The binder covers a mostly helical surface of a DUF1642 domain-containing protein, where a hydrophobic patch is bordered by polar and charged side chains.

Target: MTEKVKVPRGVDDAIKWAREKGYTDCGIILATQFVPIKFNFEVIARWMVDGENDDRLLDALVNGYEVEPEYKVGDWVVFVDILGASLVGKVEGFNDGGFIRTDIRLDDMPKQWFLAKSLRHATPEEIKVEQERRLWAGIGRGIKEFRIGDTVELTRQLGFKIYLEKQIEVAEKQYELGVVTGVYPGESFISFEECDSNA

Starting minibinder, 74 residues: SRLERYKRERDRVRENLSPEFKEELRRALREMREEDEDISEEELEEMEEEMEERLEPFINRLAEYYLQRILEEQ

The two are predicted to dock like this:
């Protein structure tokens, strides 16, 4: 027995819809080949092209198929709440009902379960912003909450490190030397002289 | 012979698919005409003939998939 064709969830949805509407296998194939392609068949048509082999559809229709998981553990996803706020997190797992567990928190509730249709994949920029937020939160700060006593690293050649003596220095230094790429928080400094005063 | 049985089953599958294919093609062309009234009857007939020729290999290959499944289930 050969392995069944794997199809994306969208292709599975489109095939099921077409069959419920009375399309036969021939009808589905025809609908993916006509121009202009109806929206419901565009998903299948694009999948055929991306796969480099039109036979995938024929095999799937005749012999059946398995649905590729739309999400997997470690994927970055976005949930847009009812107020329109975008919340970014990572997929942690699934339950038997098809719900997706993420590390997104809603109203301080830990470990939220989401319907797949309520999520989308995060863009690279959304991931980058969220990763930065988590780094700042890991030291008890908001995004870009620089403080007097920090040392910052800048990207304009050689990675200059600047100790912050004034609140406004970050803006001044970024204008001159490029963007900040890292921070050494002042509160993370360990002074051996403090230990000496106790000895 | 096994070859003769294969040919008979292949022909049977194709005979089942041919009217289905034509019905679906006519439905698709009718829908296209309804969305674009500038398409003449002559253009529709030309499109139907072109689509039959273009898709005949797909239908033949679809028939091969059905045939293989039928033979495997025996």
């Amino acid at each position: 027995m050969t392995e069944k064709v794997k199809v994306p969830r969208g292709v599975d949805d489109a095939i099921k819809w077409a069959r419920e509407k009375g399309y036969t296998d021939c009808g589905i194939i025809l609908a993916t080949q006509f121009v202009p392609i109806k929206f419901n068949f565009e998903v299948i048509a694009r999948w055929m092209v991306d796969g480099e082999n039109d036979d995938r559809l024929l095999d799937a229709l005749v012999n059946g198929y398995e649905v590729e998981p739309e999400y997997k553990v470690g994927d970055w996803v976005v949930f847009v709440d009812i107020l329109g706020a975008s919340l970014v997190g990572k997929v942690e797992g699934f339950n038997d009902g098809g719900f997706i567990r993420t590390d997104i928190r809603l109203d301080d509730m830990p470990k939220q379960w989401f319907l797949a249709k309520s999520l989308r994949h995060a863009t690279p920029e959304e991931i980058k912003v969220e990763q930065e937020r988590r780094l700042w939160a890991g030291i008890g700060r908001g995004i870009k909450e620089f403080r007097i006593g920090d040392t910052v690293e800048l990207t304009r050649q050689l990675g200059f490190k600047i100790y912050l003596e004034k609140q406004i220095e970050v803006a001044e230094k970024q204008y001159e030397l490029g963007v900040v790429t890292g921070v050494y928080p002042g509160e993370s400094f360990i002074s051996f002289e403090e230990c000496d005063s106790n000895a | 012979s096994r070859l003769e049985r294969y040919k008979r089953e292949r022909d049977r599958v194709r005979e089942n698919l041919s009217p289905e294919f034509k019905e679906e093609l006519r439905r698709a062309l009718r829908e296209m005409r309804e969305e674009d009234e500038d398409i003449s009857e002559e253009e529709l007939e030309e499109m139907e003939e072109e689509m039959e020729e273009r898709l005949e290999p797909f239908i033949n290959r679809l028939a091969e998939y059905y045939l293989q499944r039928i033979l495997e289930e025996q």

All structures here are computed, and each effect on binding is a prediction, not a measurement. Every step substitutes binder residues in the best design so far.

## Step 1: Phe58→Trp

Phe58, in the binder's second helix, rests against target Ile29 and Asp54. Could Phe58→Trp cost the binder some grip?

Result: No, the predicted grip tightens, and the substitution is kept. Tryptophan meets target Ile29, Gln33, Met48 and Leu58, so its larger ring probably fills this largely hydrophobic site more fully.

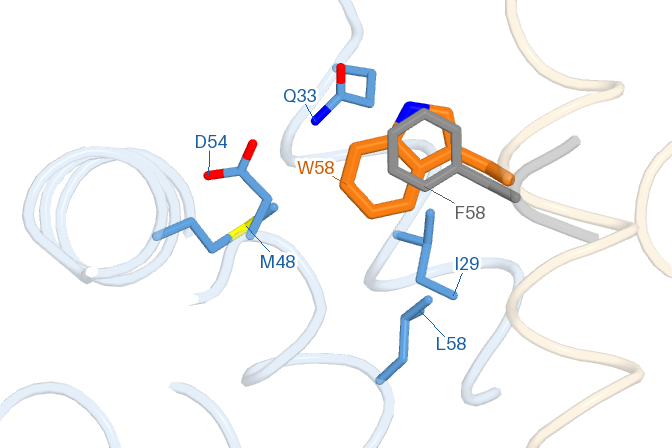
Phe58→Trp, old side chain gray and new orange, with target Ile29, Gln33, Met48, Asp54 and Leu58 in blue. Here and below, any dashes link polar atoms that lie close in one sampled model; some don't hold up in repeat predictions, and the text doesn't count them.

## Step 2: Met51→Tyr, Leu55→Met

In the same helix, Met51 touches target Phe34, and Leu55 touches target Leu30 and Gln33. Do Met51→Tyr and Leu55→Met give better affinity than the best design so far?

Result: Yes, predicted affinity is better, and both carry forward. Tyrosine stays against target Phe34, while methionine meets target Ile29 and Leu30. Aromatic pairing or a more flexible fit could explain the gain, but neither substitution is tested alone.

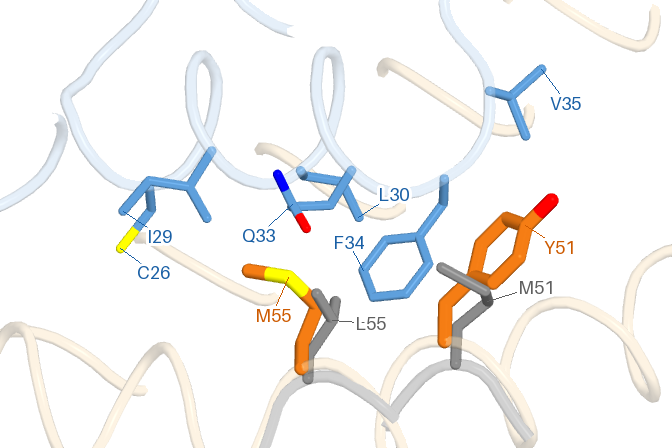
Met51→Tyr and Leu55→Met beside target Ile29, Leu30, Gln33 and Phe34.

## Step 3: Leu62→Arg, Tyr65→Asp

Further along, Leu62 contacts target Cys26, Ile29 and Leu58, while Tyr65 covers target Asp55, Leu58, Asp59 and Val62. Is binding better, worse or the same with Leu62→Arg and Tyr65→Asp?

Result: Far worse in the prediction, so both are dropped. No reliable bound arrangement emerges. Likely causes are charges buried against hydrophobic surface and repulsion between the new aspartate and the target's own.

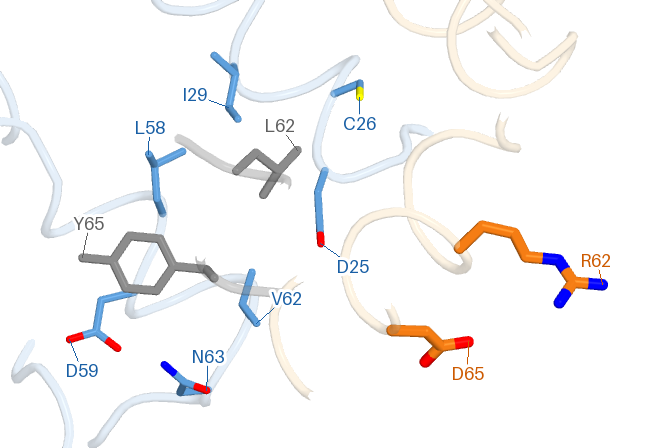
Leu62→Arg and Tyr65→Asp laid onto the earlier pose, near target Ile29, Leu58, Asp59 and Val62.

## Step 4: Glu35→Phe, Tyr66→Ser

Glu35, in the first helix, has no lasting target contact. Tyr66, in the second, hydrogen-bonds to target Asp25 and touches target Val62. Could Glu35→Phe and Tyr66→Ser loosen the grip?

Result: Yes, the modelled grip loosens greatly, and neither is kept. Phenylalanine finds no steady partner, while serine loses the hydrogen bond and only grazes target Val62. Losing tyrosine seems the likelier cause, though it is not isolated.

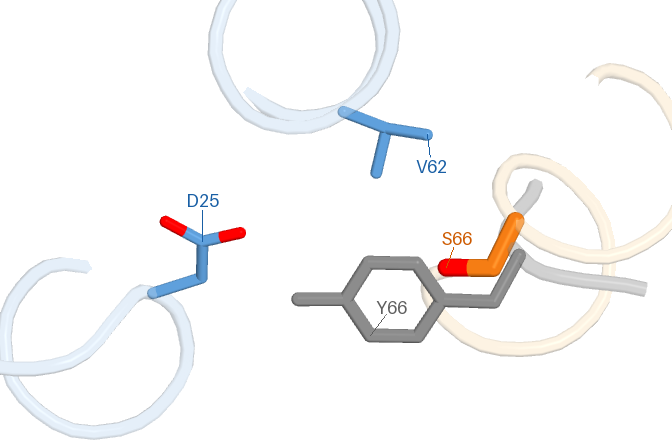
Tyr66→Ser beside target Asp25 and Val62.

## Step 5: Pro19→Val, Arg69→Lys

Pro19, in the first helix, lacks a steady target contact. Arg69, in the second, touches target Val62 and hydrogen-bonds to its backbone. Do Pro19→Val and Arg69→Lys improve affinity?

Result: Yes, computed affinity improves, and both carry forward. Lysine repeats arginine's contacts, and valine gains none. Binder Tyr65 trades packing against target Asp55 for a hydrogen bond to its backbone, while binder Glu20 loses its bond to target Thr24. These shifts do not clearly explain the gain.

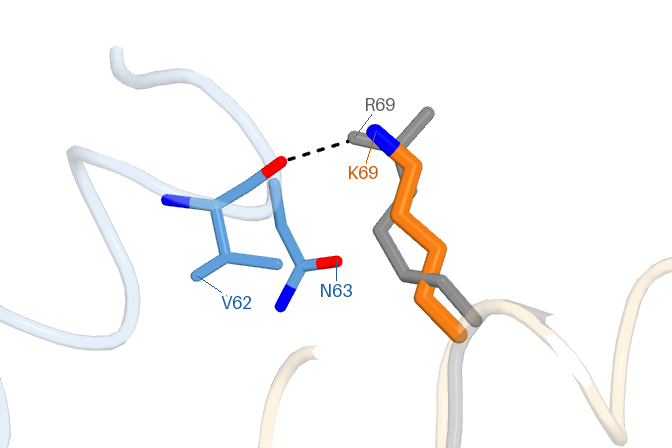
Arg69→Lys beside target Val62 and Asn63.

## Step 6: Tyr51→Asp, Leu62→Trp

Tyr51 touches target Phe34 and now hydrogen-bonds to the backbone of target Val35. Binder Leu62 contacts target Ile29. Does the Tyr51→Asp, Leu62→Trp variant bind better, worse or the same?

Result: Predicted binding is far worse, and both are discarded. The binder cannot be placed reliably. Aspartate may forfeit aromatic packing, and tryptophan may crowd leucine's site.

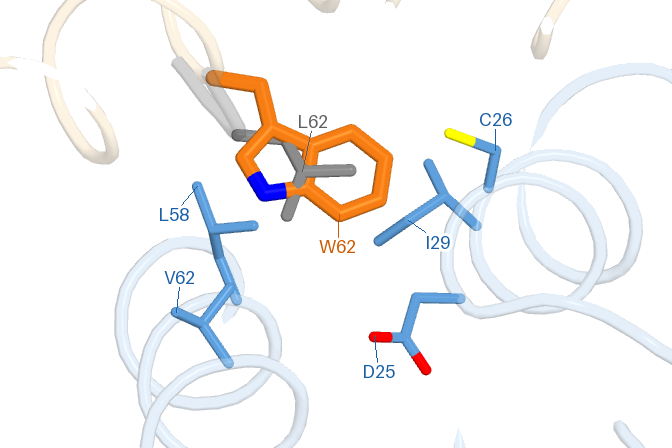
Leu62→Trp near target Cys26, Ile29 and Leu58.

## Step 7: Leu62→Met

Leu62 still rests on target Ile29. Could Leu62→Met alone cost some grip?

Result: Yes, the predicted grip loosens, so leucine stays. Methionine leaves target Ile29 for target Asp25, Cys26 and Leu58, and binder Tyr65 loses its hydrogen bond. Leucine's compact, branched shape seems to matter beyond hydrophobicity, consistent with the arginine and tryptophan variants.

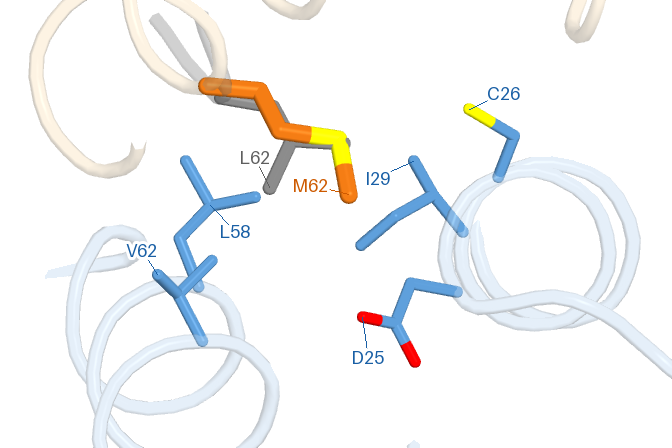
Leu62→Met near target Asp25, Cys26, Ile29 and Leu58.

## Step 8: Glu20→Thr, Phe21→Ile

In the first helix, Glu20 brushes target Thr24 and Cys26, and Phe21 contacts target Cys26 and Leu30. Do Glu20→Thr and Phe21→Ile give better affinity?

Result: No, expected affinity is about equal, and neither is adopted. Threonine settles against target Thr24 and Cys26, while isoleucine retains only target Leu30. Gain and loss may cancel.

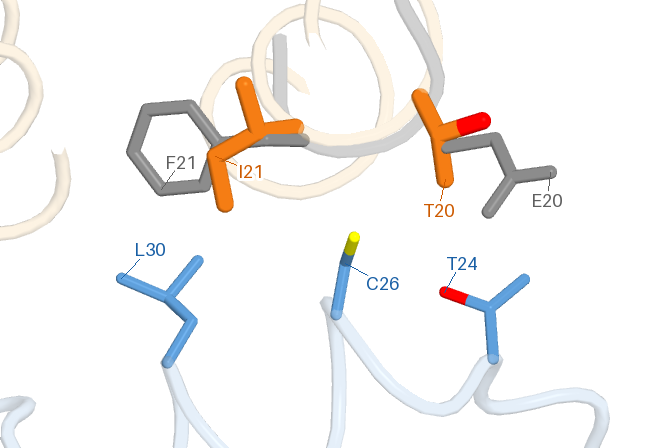
Glu20→Thr and Phe21→Ile beside target Thr24, Cys26 and Leu30.

## Step 9: Phe21→Met, Glu31→Gln

Phe21 lies against target Cys26 and Leu30, and Glu31, in the same helix, forms a salt bridge with target Lys38. Is binding better, worse or the same with Phe21→Met and Glu31→Gln?

Result: About the same as modelled, so neither is kept. Methionine retains target Cys26, glutamine only skims target Lys38, and binder Arg54 gains a hydrogen bond to target Gln33. The salt bridge appears dispensable in this combination.

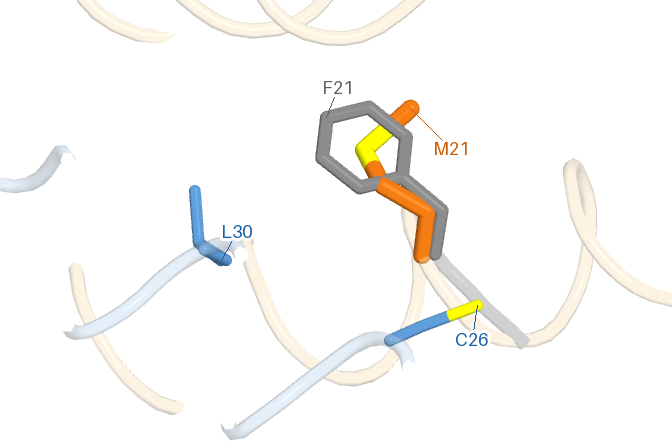
Phe21→Met beside target Cys26 and Leu30.

## Step 10: Glu24→Asp

Glu24, in the first helix, lies against target Thr24 and Gly27, hydrogen-bonding to the threonine's side chain and backbone. Could Glu24→Asp weaken the grip?

Result: No, the predicted grip stays much as before, and glutamate remains. The shorter aspartate still bonds to target Thr24 and moves its backbone bond to target Gly27, apparently an even trade.

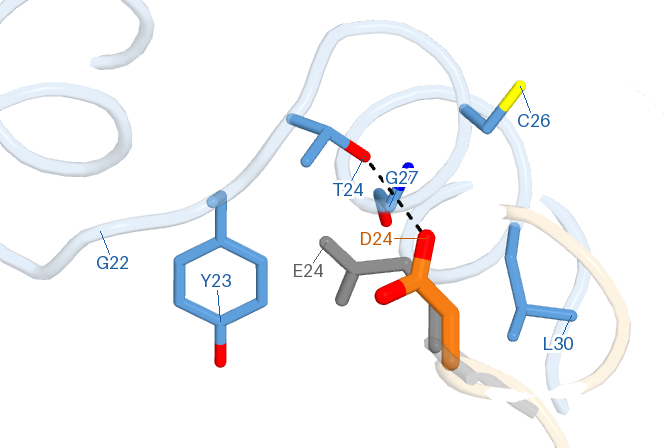
Glu24→Asp beside target Thr24 and Gly27.

## Step 11: Arg54→His

Arg54, in the second helix, just reaches target Gln33. Does Arg54→His improve affinity?

Result: No, computed affinity is about equal, so arginine stays. Histidine nestles against target Gln33 and hydrogen-bonds to it, perhaps merely replacing bonds to water.

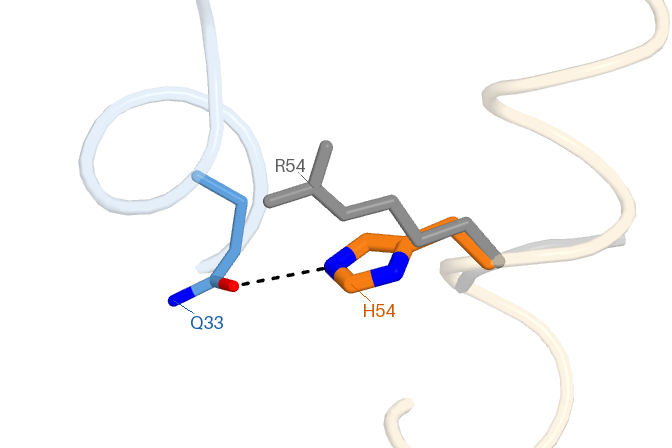
Arg54→His beside target Gln33.

## Step 12: Glu31→Leu, Tyr66→Trp

Glu31 pairs with target Lys38, while Tyr66 bonds to target Asp25 and touches target Val62. Does the Glu31→Leu, Tyr66→Trp variant bind better, worse or the same?

Result: Worse, by prediction, and both are dropped. Leucine has no steady target contact, and tryptophan keeps target Val62 but loses the hydrogen bond. Since step 9 tolerates losing the salt bridge, the missing tyrosine hydroxyl is the stronger suspect.

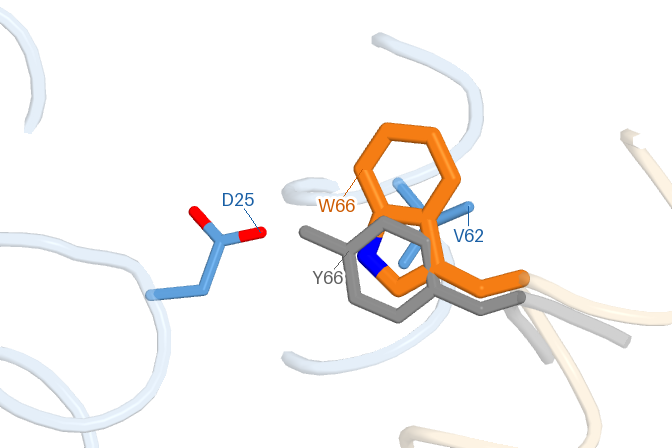
Tyr66→Trp beside target Asp25 and Val62.

## Step 13: Leu17→Met

Leu17, in the first helix, contacts target Cys26. Could Leu17→Met cost some grip?

Result: No, the modelled grip is about unchanged, and leucine stays. Methionine only grazes target Cys26, but binder Leu62 picks up target Asp25 and Cys26, possibly compensating.

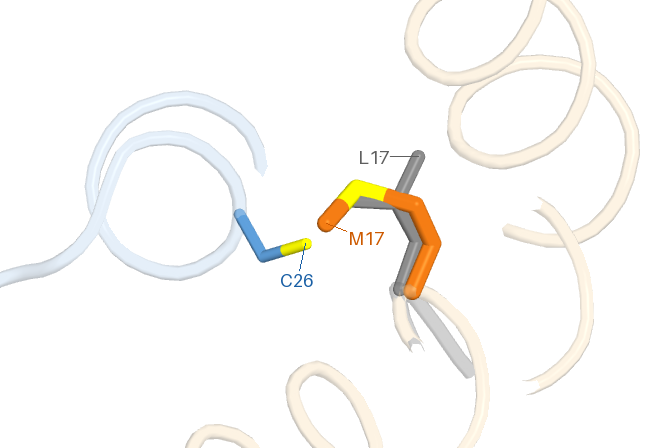
Leu17→Met beside target Cys26.

## Step 14: Ala28→Met

Ala28, in the first helix, touches target Phe34. Does Ala28→Met give better affinity?

Result: No, predicted affinity is about equal, so alanine remains. Methionine also reaches target Leu30 and Ala31, but immobilizing its flexible chain may offset the added packing.

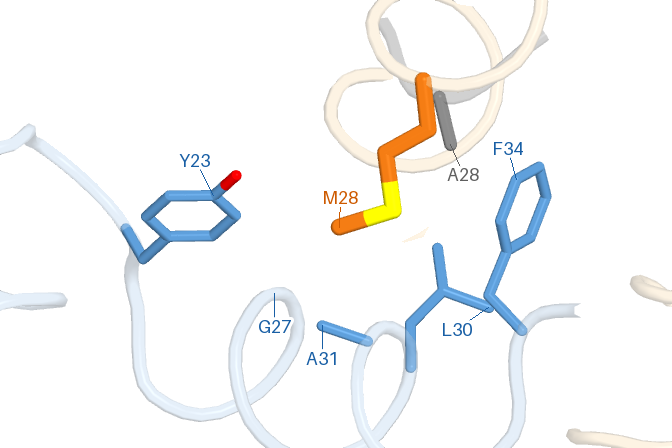
Ala28→Met beside target Leu30, Ala31 and Phe34.

## Step 15: Met32→Leu

Met32, a turn further along, also touches target Phe34. Is binding better, worse or the same with Met32→Leu?

Result: About the same as computed, and methionine stays. Leucine contacts target Pro36 instead, plausibly exchanging one hydrophobic contact for another of similar worth.

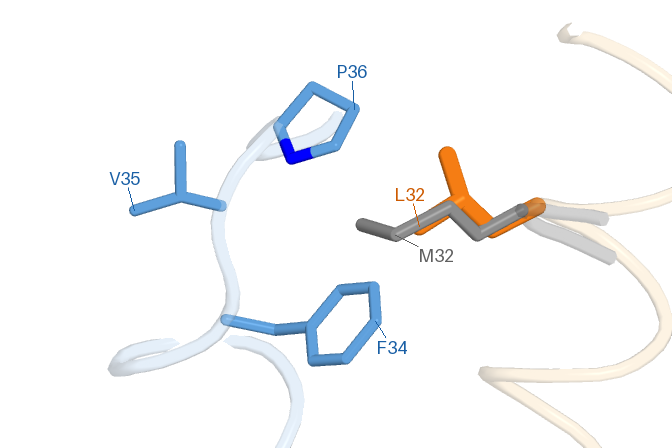
Met32→Leu beside target Phe34, Val35 and Pro36.

## What the predictions favor

The best design overall carries Phe58→Trp, Met51→Tyr, Leu55→Met, Pro19→Val and Arg69→Lys. It is predicted to bind far better than the start, with a confidently modelled interface.

Final design: SRLERYKRERDRVRENLSVEFKEELRRALREMREEDEDISEEELEEMEEEYEERMEPWINRLAEYYLQKILEEQ

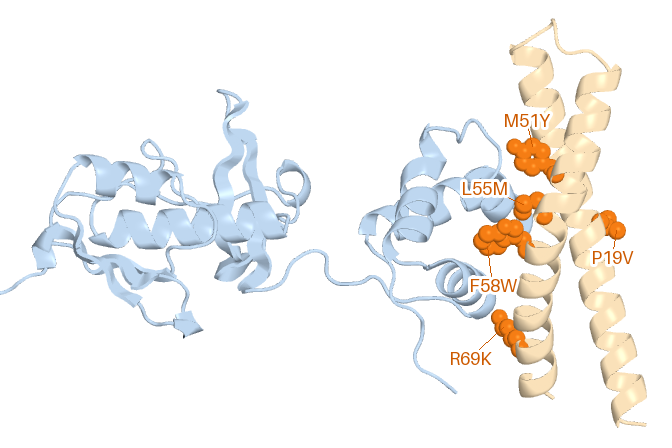
The final complex, target pale blue and binder pale orange, with side chains that differ from the start as orange spheres.

The predictions favor a second helix that covers the target's hydrophobic Ile29, Leu30, Phe34 and Leu58. On the binder, that means a large aromatic at 58, the only gain traced to a single substitution, and a compact leucine at 62, supported by aromatic Tyr51 and flexible Met55. Further along, binder Tyr65, Tyr66 and Lys69 combine packing with hydrogen bonds to the target's Asp55 backbone, Asp25 side chain and Val62 backbone, respectively.

The first helix appears more tolerant, accepting other hydrophobic residues at 17, 21, 28 and 32 and a shorter acid at 24, although extra contacts there bring no predicted gain. The predictions argue against replacing binder Leu62 and, on the evidence of paired substitutions, against putting aspartate at 51 or 65 or giving up Tyr66.